# Sequence variants of a minibinder against a Cryobacterium NTP pyrophosphohydrolase

Target, NTP pyrophosphohydrolase from Cryobacterium: MTQLVSAVAAAALGVRPRQVSVNLADAEGRLDLTVRVPLRVLPPEWAAAADAGDEPNDPARTEPAQRQIRSRVAELSGSEIGRVTVRLTQARIHLPGRTP

Starting minibinder: MSLSEMIEDGKRELRRYAKYMSPSARRAYENVLDFLEEYLKENGDADSGEARAIMIVMGEFMQKLLAEAKAKAAAAQ

A model of the two together, with the target as the first chain:
Amino acid sequence: MTQLVSAVAAAALGVRPRQVSVNLADAEGRLDLTVRVPLRVLPPEWAAAADAGDEPNDPARTEPAQRQIRSRVAELSGSEIGRVTVRLTQARIHLPGRTP
Amino acid sequence: MSLSEMIEDGKRELRRYAKYMSPSARRAYENVLDFLEEYLKENGDADSGEARAIMIVMGEFMQKLLAEAKAKAAAAQ
């Protein structure tokens, strides 16, 4: 399941599957998804279209991706999908701990 | 089409269009192939619903990564 979600998120955001971190949680018969992607790896259309704010996780920016991932995962998996959370990380994931 | 056939087709398309691809698009395409090869190694060439879903999504993504390169190749004729 995590590999399917990482593939869907990568396609939706225009990033590599290995750049996507996925967490799954079972919530009362639904599947909640948390997807983390480094902001710096996002394609230029993300930067150009949404470069007005300093808030990387502005709902207006992340909600379309969340809806797209939710819809695509539900369609392809047949699973009931609950909450989808997309977090664009500003810090390089490998910096705080030096290595992943 | 099987996952292994899809991977081989993907490698062939990369060889054909690599010179028209941006470095970032080529790297992303290669990482998708690596992801698919790892999936194949872990799961085999099984015809599962998950494998089919991954192939659909990754196939669409791979074609998106090739789109500009294919347009450049066509214009070069």

All structures here are predictions, and the binding outcomes are computed from them rather than measured.

Design 1. The first mutation is F to I at position 35, in binder helix 2, where the phenylalanine rests against target Q3, A7 and P17. The binder with I35 is predicted to underperform the parent sequence (the best design so far, here the starting one), and F35 stays. The variant has no reliable placement on the target. A shorter, branched side chain probably cannot span the surface that the ring covers.

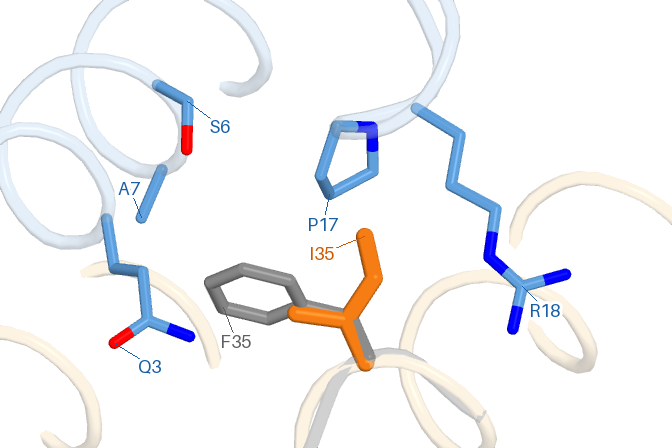
F to I at position 35, overlaid on the parent pose, with the old side chain in gray, the new one in orange and target Q3, S6, A7, P17 and R18 in blue. Each close-up shows one of several predicted models, with close polar atoms joined by dashes; only those that persist from model to model count as bonds in the text.

Design 2. The mutation F to Y at position 61, in binder helix 3, adds a hydroxyl to a ring that touches target A10, A11 and G14. With Y61, predicted binding improves, and this design becomes the parent sequence. The tyrosine lies against target A11, while binder E38 gains packing with target R18 and binder R27 loses it with target R16. The hydroxyl may suit the exposed backbone where the target helix turns into a loop, but the contacts do not clearly explain the gain.

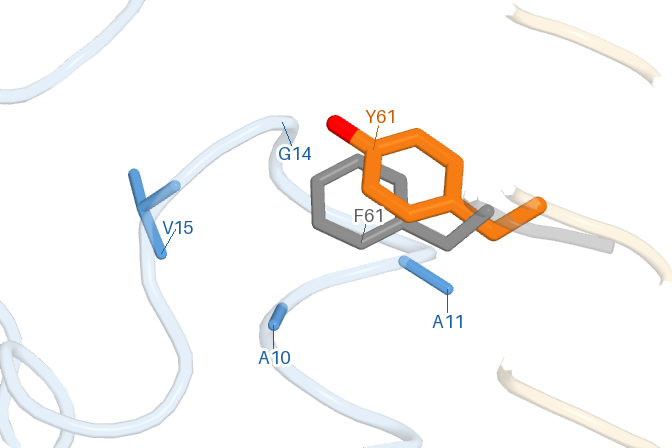
F to Y at position 61, with target A10, A11, G14 and V15.

Design 3. The mutation M to I at position 58 replaces a helix 3 methionine that contacts target A7. In predicted binding, the I58 variant is severely impaired, and M58 is retained. No dependable bound arrangement emerges. Isoleucine branches next to the backbone and may fit poorly where a flexible methionine lies close to the target helix.

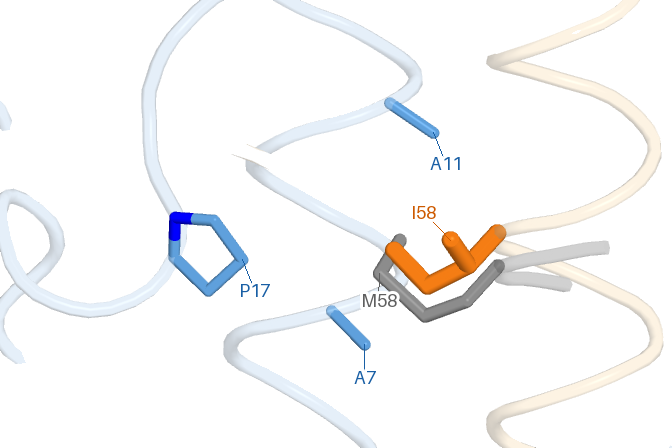
M to I at position 58, with target A7, A11 and P17.

Design 4. The mutation M to L at position 58 is evaluated at the same contact with target A7. This binder is expected to bind far more weakly than the parent sequence and is set aside. Its position on the target is uncertain. Leucine is hydrophobic and favorable in helices, so the two replacements together suggest a need for methionine's length and unbranched shape.

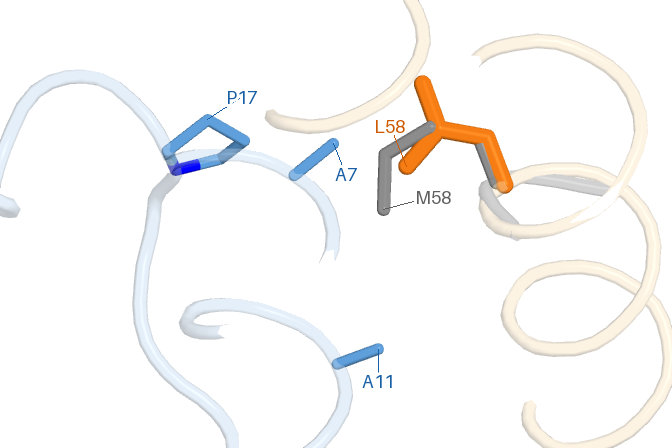
M to L at position 58, overlaid on the parent pose, with target A7, A11 and P17.

Design 5. The mutation E to Y at position 60 replaces a helix 3 glutamate that forms a salt bridge with target R72. The binder with Y60 is predicted to underperform the parent sequence by a wide margin, so E60 stays. The complex cannot be modelled with confidence. A neutral ring cannot supply the charge that pairs with arginine, which likely contributes to the loss.

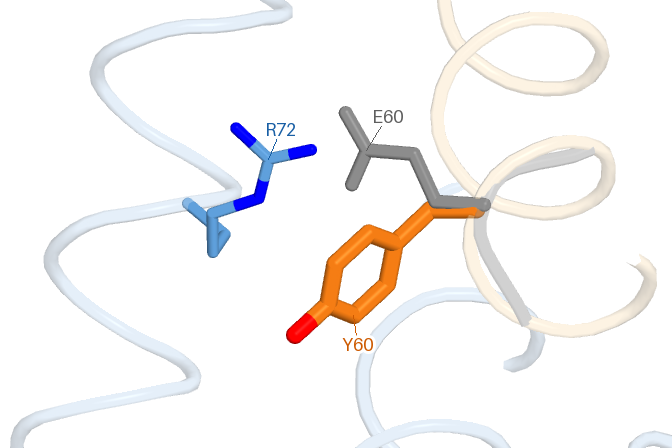
E to Y at position 60, overlaid on the parent pose, with target R72.

Design 6. The mutation A to N at position 28 alters a helix 2 residue that has no consistent contact with the target. With N28, modelled binding improves, and the mutation is carried forward. The asparagine forms a hydrogen bond to the backbone of target G14. Binder Y61 now reaches target A10 and hydrogen-bonds to the backbone of target V15, and binder V32 settles against target P17. The short amide plausibly secures the target loop and steadies these neighboring contacts.

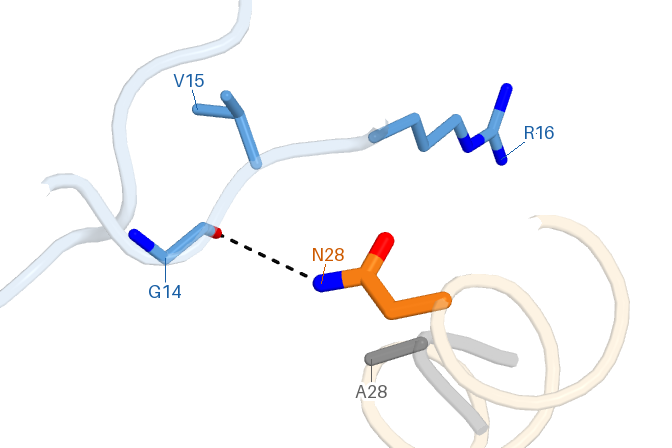
A to N at position 28, with target G14, V15 and R16.

Design 7. The mutation V to I at position 32 enlarges a helix 2 side chain that touches target P17. Binding-wise, the I32 variant is predicted to be essentially unchanged, and V32 is kept. Isoleucine meets the same proline, while binder M58 gains contact with that proline and binder R27 with target R16. The site appears to accept an extra carbon without benefiting from it.

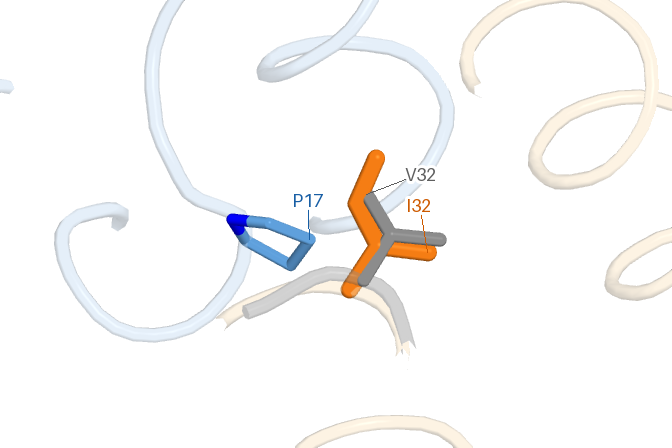
V to I at position 32, with target P17.

Design 8. Three mutations are evaluated together: V to R at position 32, Y to Q at position 39 and E to Y at position 60. In the parent sequence, V32 touches target P17, Y39 in helix 2 touches target Q3, and E60 pairs with target R72. This binder is computed to bind far more weakly than the parent sequence, and none of the mutations is kept. It has no trustworthy pose. Y60 alone causes a large drop in design 5 and could account for this one, leaving the effects of R32 and Q39 unknown.

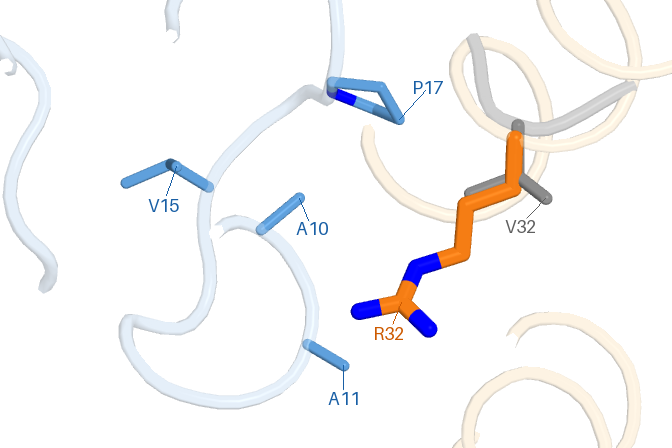
V to R at position 32, overlaid on the parent pose, with target A10, A11, V15 and P17.

Design 9. This design combines N to A at position 31, Y to H at position 61 and K to Y at position 64. Binder N31, in helix 2, lies against target R16, and binder Y61 covers target A10, A11 and G14 while bonding to the V15 backbone. Binder K64, in helix 3, has no persistent target contact. The binder with all three mutations is predicted to outbind the parent sequence and replaces it. A31 still touches target R16, H61 touches only target A11, and Y64 makes no lasting contact. Binder N28 loses its bond to target G14, and binder V32 its contact with target P17. These contacts do not explain the gain, and this design alone cannot assign it to any one mutation.

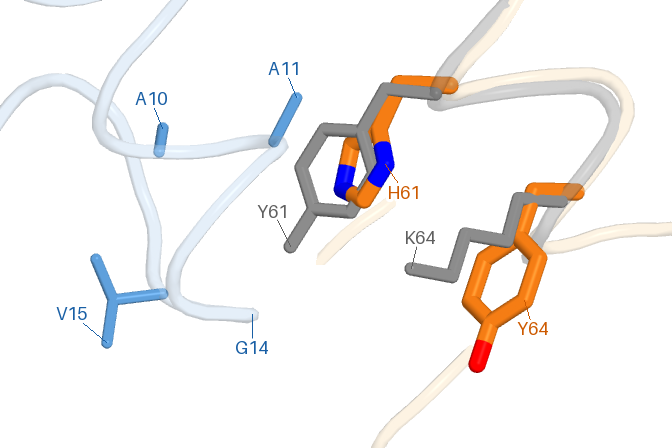
Y to H at position 61 and K to Y at position 64, with target A10, A11, G14 and V15.

Design 10. The mutation A to D at position 31 places a negative charge where alanine touches target R16. With D31, predicted binding weakens, and A31 stays. The aspartate nevertheless keeps the contact and adds a salt bridge to that arginine. The ion pair may not repay the cost of stripping water from the carboxylate, or of putting a poor helix former in place of alanine.

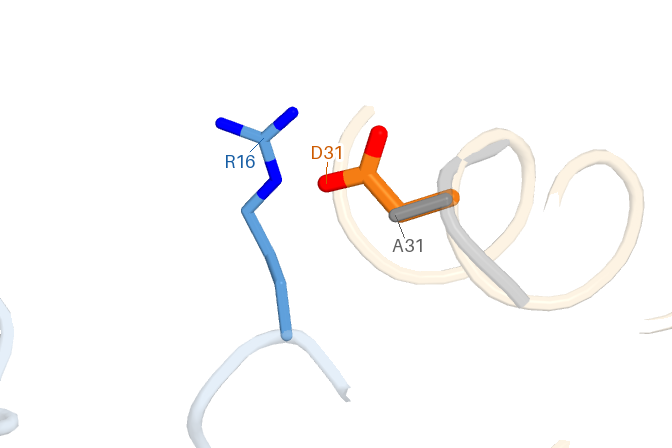
A to D at position 31, with target R16.

Design 11. The mutation I to A at position 54 shortens a helix 3 side chain that sits against target Q3 and L4. In modelled binding, the A54 variant is greatly impaired, and I54 is retained. No reliable binding mode is found. A methyl group probably leaves a gap where isoleucine buries nonpolar surface at the start of the target helix.

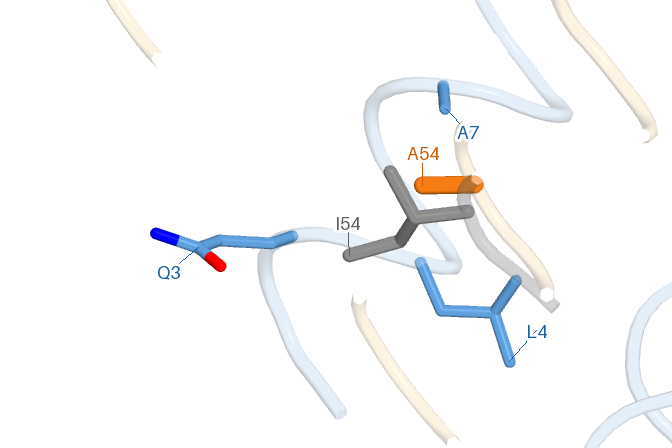
I to A at position 54, with target Q3, L4 and A7.

Design 12. The mutation A to W at position 53 is evaluated in helix 3, where alanine touches target L4 and L76. This binder is predicted to bind much more weakly than the parent sequence and is not carried forward. The tryptophan contacts target L4, L76 and S77 and hydrogen-bonds to the L76 backbone. Despite the added contacts, its bulk may keep the rest of the helix from seating closely.

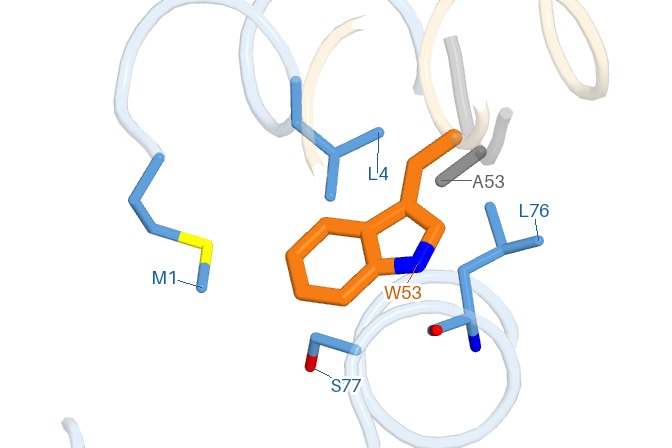
A to W at position 53, with target M1, L4, L76 and S77.

Design 13. The mutation F to V at position 35 replaces the ring lying across target Q3, A7 and P17. The binder with V35 is expected to fall far short of the parent sequence, so F35 remains. Its placement is unresolved. As with isoleucine in design 1, a small branched side chain seems unable to bridge the target's two helical segments here.

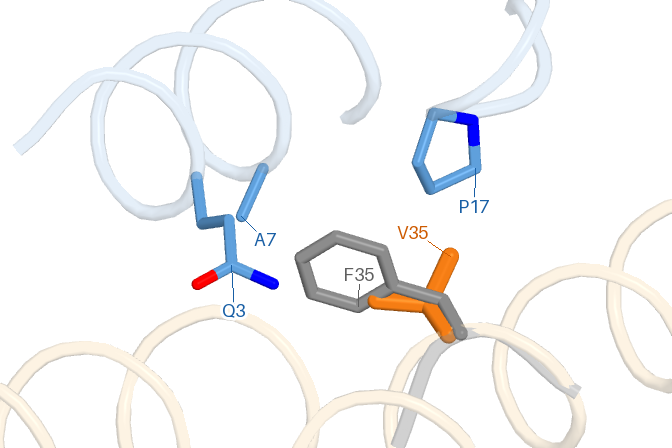
F to V at position 35, overlaid on the parent pose, with target Q3, A7 and P17.

Design 14. The mutation E to K at position 42 reverses the charge of a helix 2 residue that only grazes target Q3. With K42, computed binding holds roughly steady, and the parent sequence keeps E42. The lysine is just as peripheral, although binder V57 gains a contact with target L76. Charge probably matters little at this edge, beside a neutral glutamine.

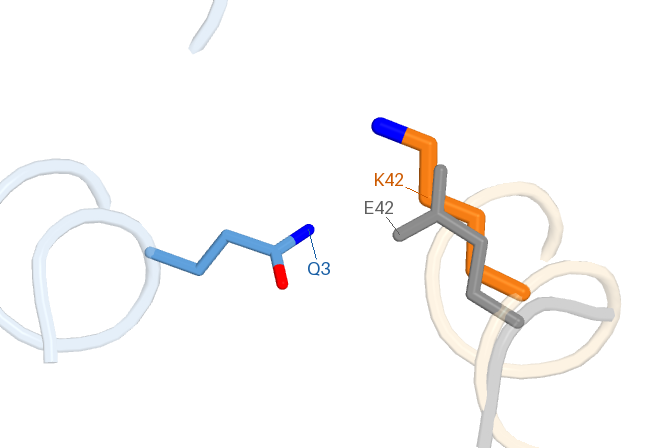
E to K at position 42, with target Q3.

Design 15. The mutation H to Y at position 61 returns tyrosine to a site where histidine touches only target A11. Binding-wise, the Y61 variant is predicted to be improved, and it becomes the parent sequence. The ring covers target A10, A11 and G14 and hydrogen-bonds to the V15 backbone. Binder N28 regains its bond to target G14, and binder V32 its contact with target P17. Tyrosine's longer reach likely allows both packing and backbone bonding. This suggests that the gain in design 9 comes from A31, Y64 or both.

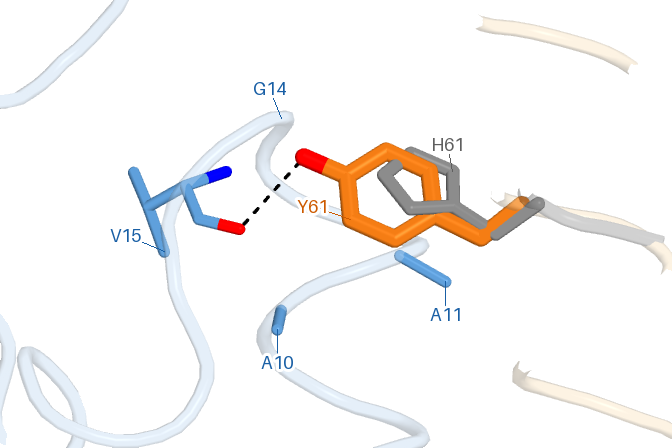
H to Y at position 61, with target A10, A11, G14 and V15.

Design 16. Three helix 3 mutations are evaluated: E to T at position 50, I to A at position 54 and Y to F at position 61. Binder E50 hydrogen-bonds to the backbone of target M1, I54 meets target Q3 and L4, and Y61 makes the contacts just described. This binder is predicted to bind far more weakly than the parent sequence and is discarded. Its bound orientation is uncertain. Given design 11, A54 may be enough to explain the drop, though removing the hydrogen-bonding groups of E50 and Y61 could add to it.

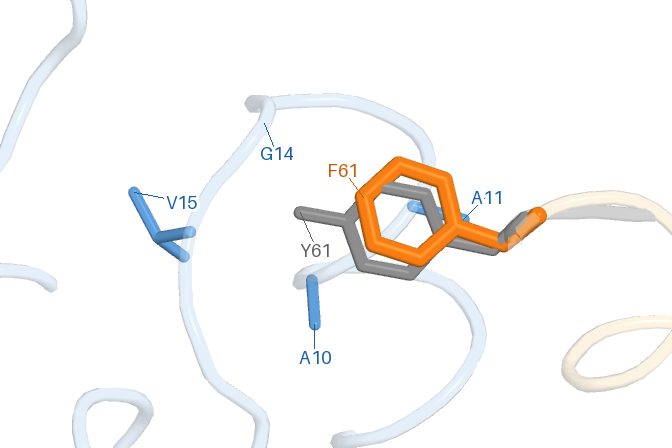
Y to F at position 61, overlaid on the parent pose, with target A10, A11, G14 and V15.

Design 17. The mutation F to V at position 35, whose ring contacts target Q3, A7 and P17, is now made with binder Y61 present. The binder with V35 is predicted to underperform the parent sequence severely, and F35 stays. Again no convincing pose results, which suggests that tyrosine's hold on the target loop cannot compensate for the missing ring.

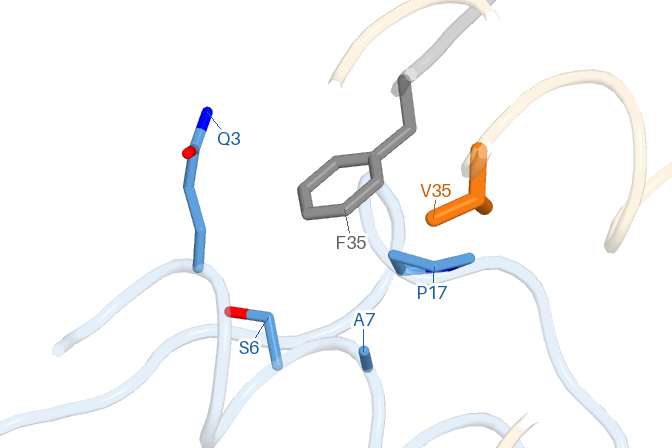
F to V at position 35, with target Q3, S6, A7 and P17.

The best sequence overall is design 15. It differs from the start by A to N at position 28, N to A at position 31, F to Y at position 61 and K to Y at position 64. Its predicted binding is far better than that of the start, and its interface is modelled with confidence.

Final minibinder: MSLSEMIEDGKRELRRYAKYMSPSARRNYEAVLDFLEEYLKENGDADSGEARAIMIVMGEYMQYLLAEAKAKAAAAQ

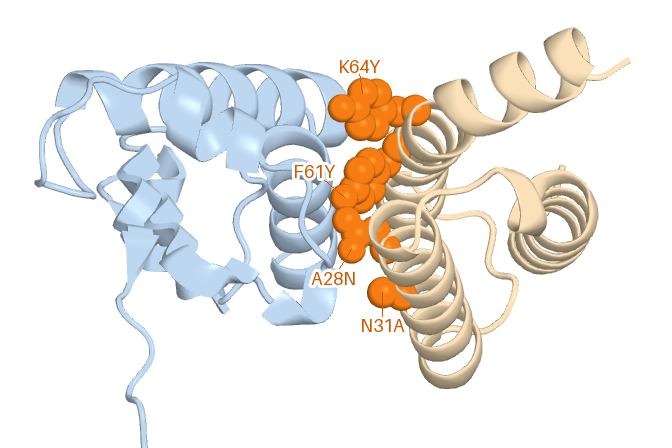
The whole final complex, with the target in pale blue, the binder in pale orange and the side chains that differ from the start as orange spheres.

The predictions favor a closely fitted hydrophobic face on binder helices 2 and 3. It has an aromatic F35 across target Q3, A7 and P17, a large aliphatic I54 on target Q3 and L4, an unbranched M58 on target A7, and a small A53 against target L4 and L76. Binder I56 and V57 extend this face but are not varied.

Around that core, the predictions favor an acidic E60 opposite target R72, along with side chains that hydrogen-bond to the target loop. Binder Y61 bonds to the backbone of target V15, and binder N28 to the backbone of target G14 and, in the final model, to target R16. Binder A31 and Y64 are favored together, with their separate shares unresolved. Binder position 32 accepts V or I, and position 42 accepts E or K.

The predictions disfavor branched aliphatic replacements at binder positions 35 and 58, alanine at 54, tyrosine at 60, tryptophan at 53 and aspartate at 31. The last two show that a new hydrogen bond or salt bridge can accompany weaker predicted binding.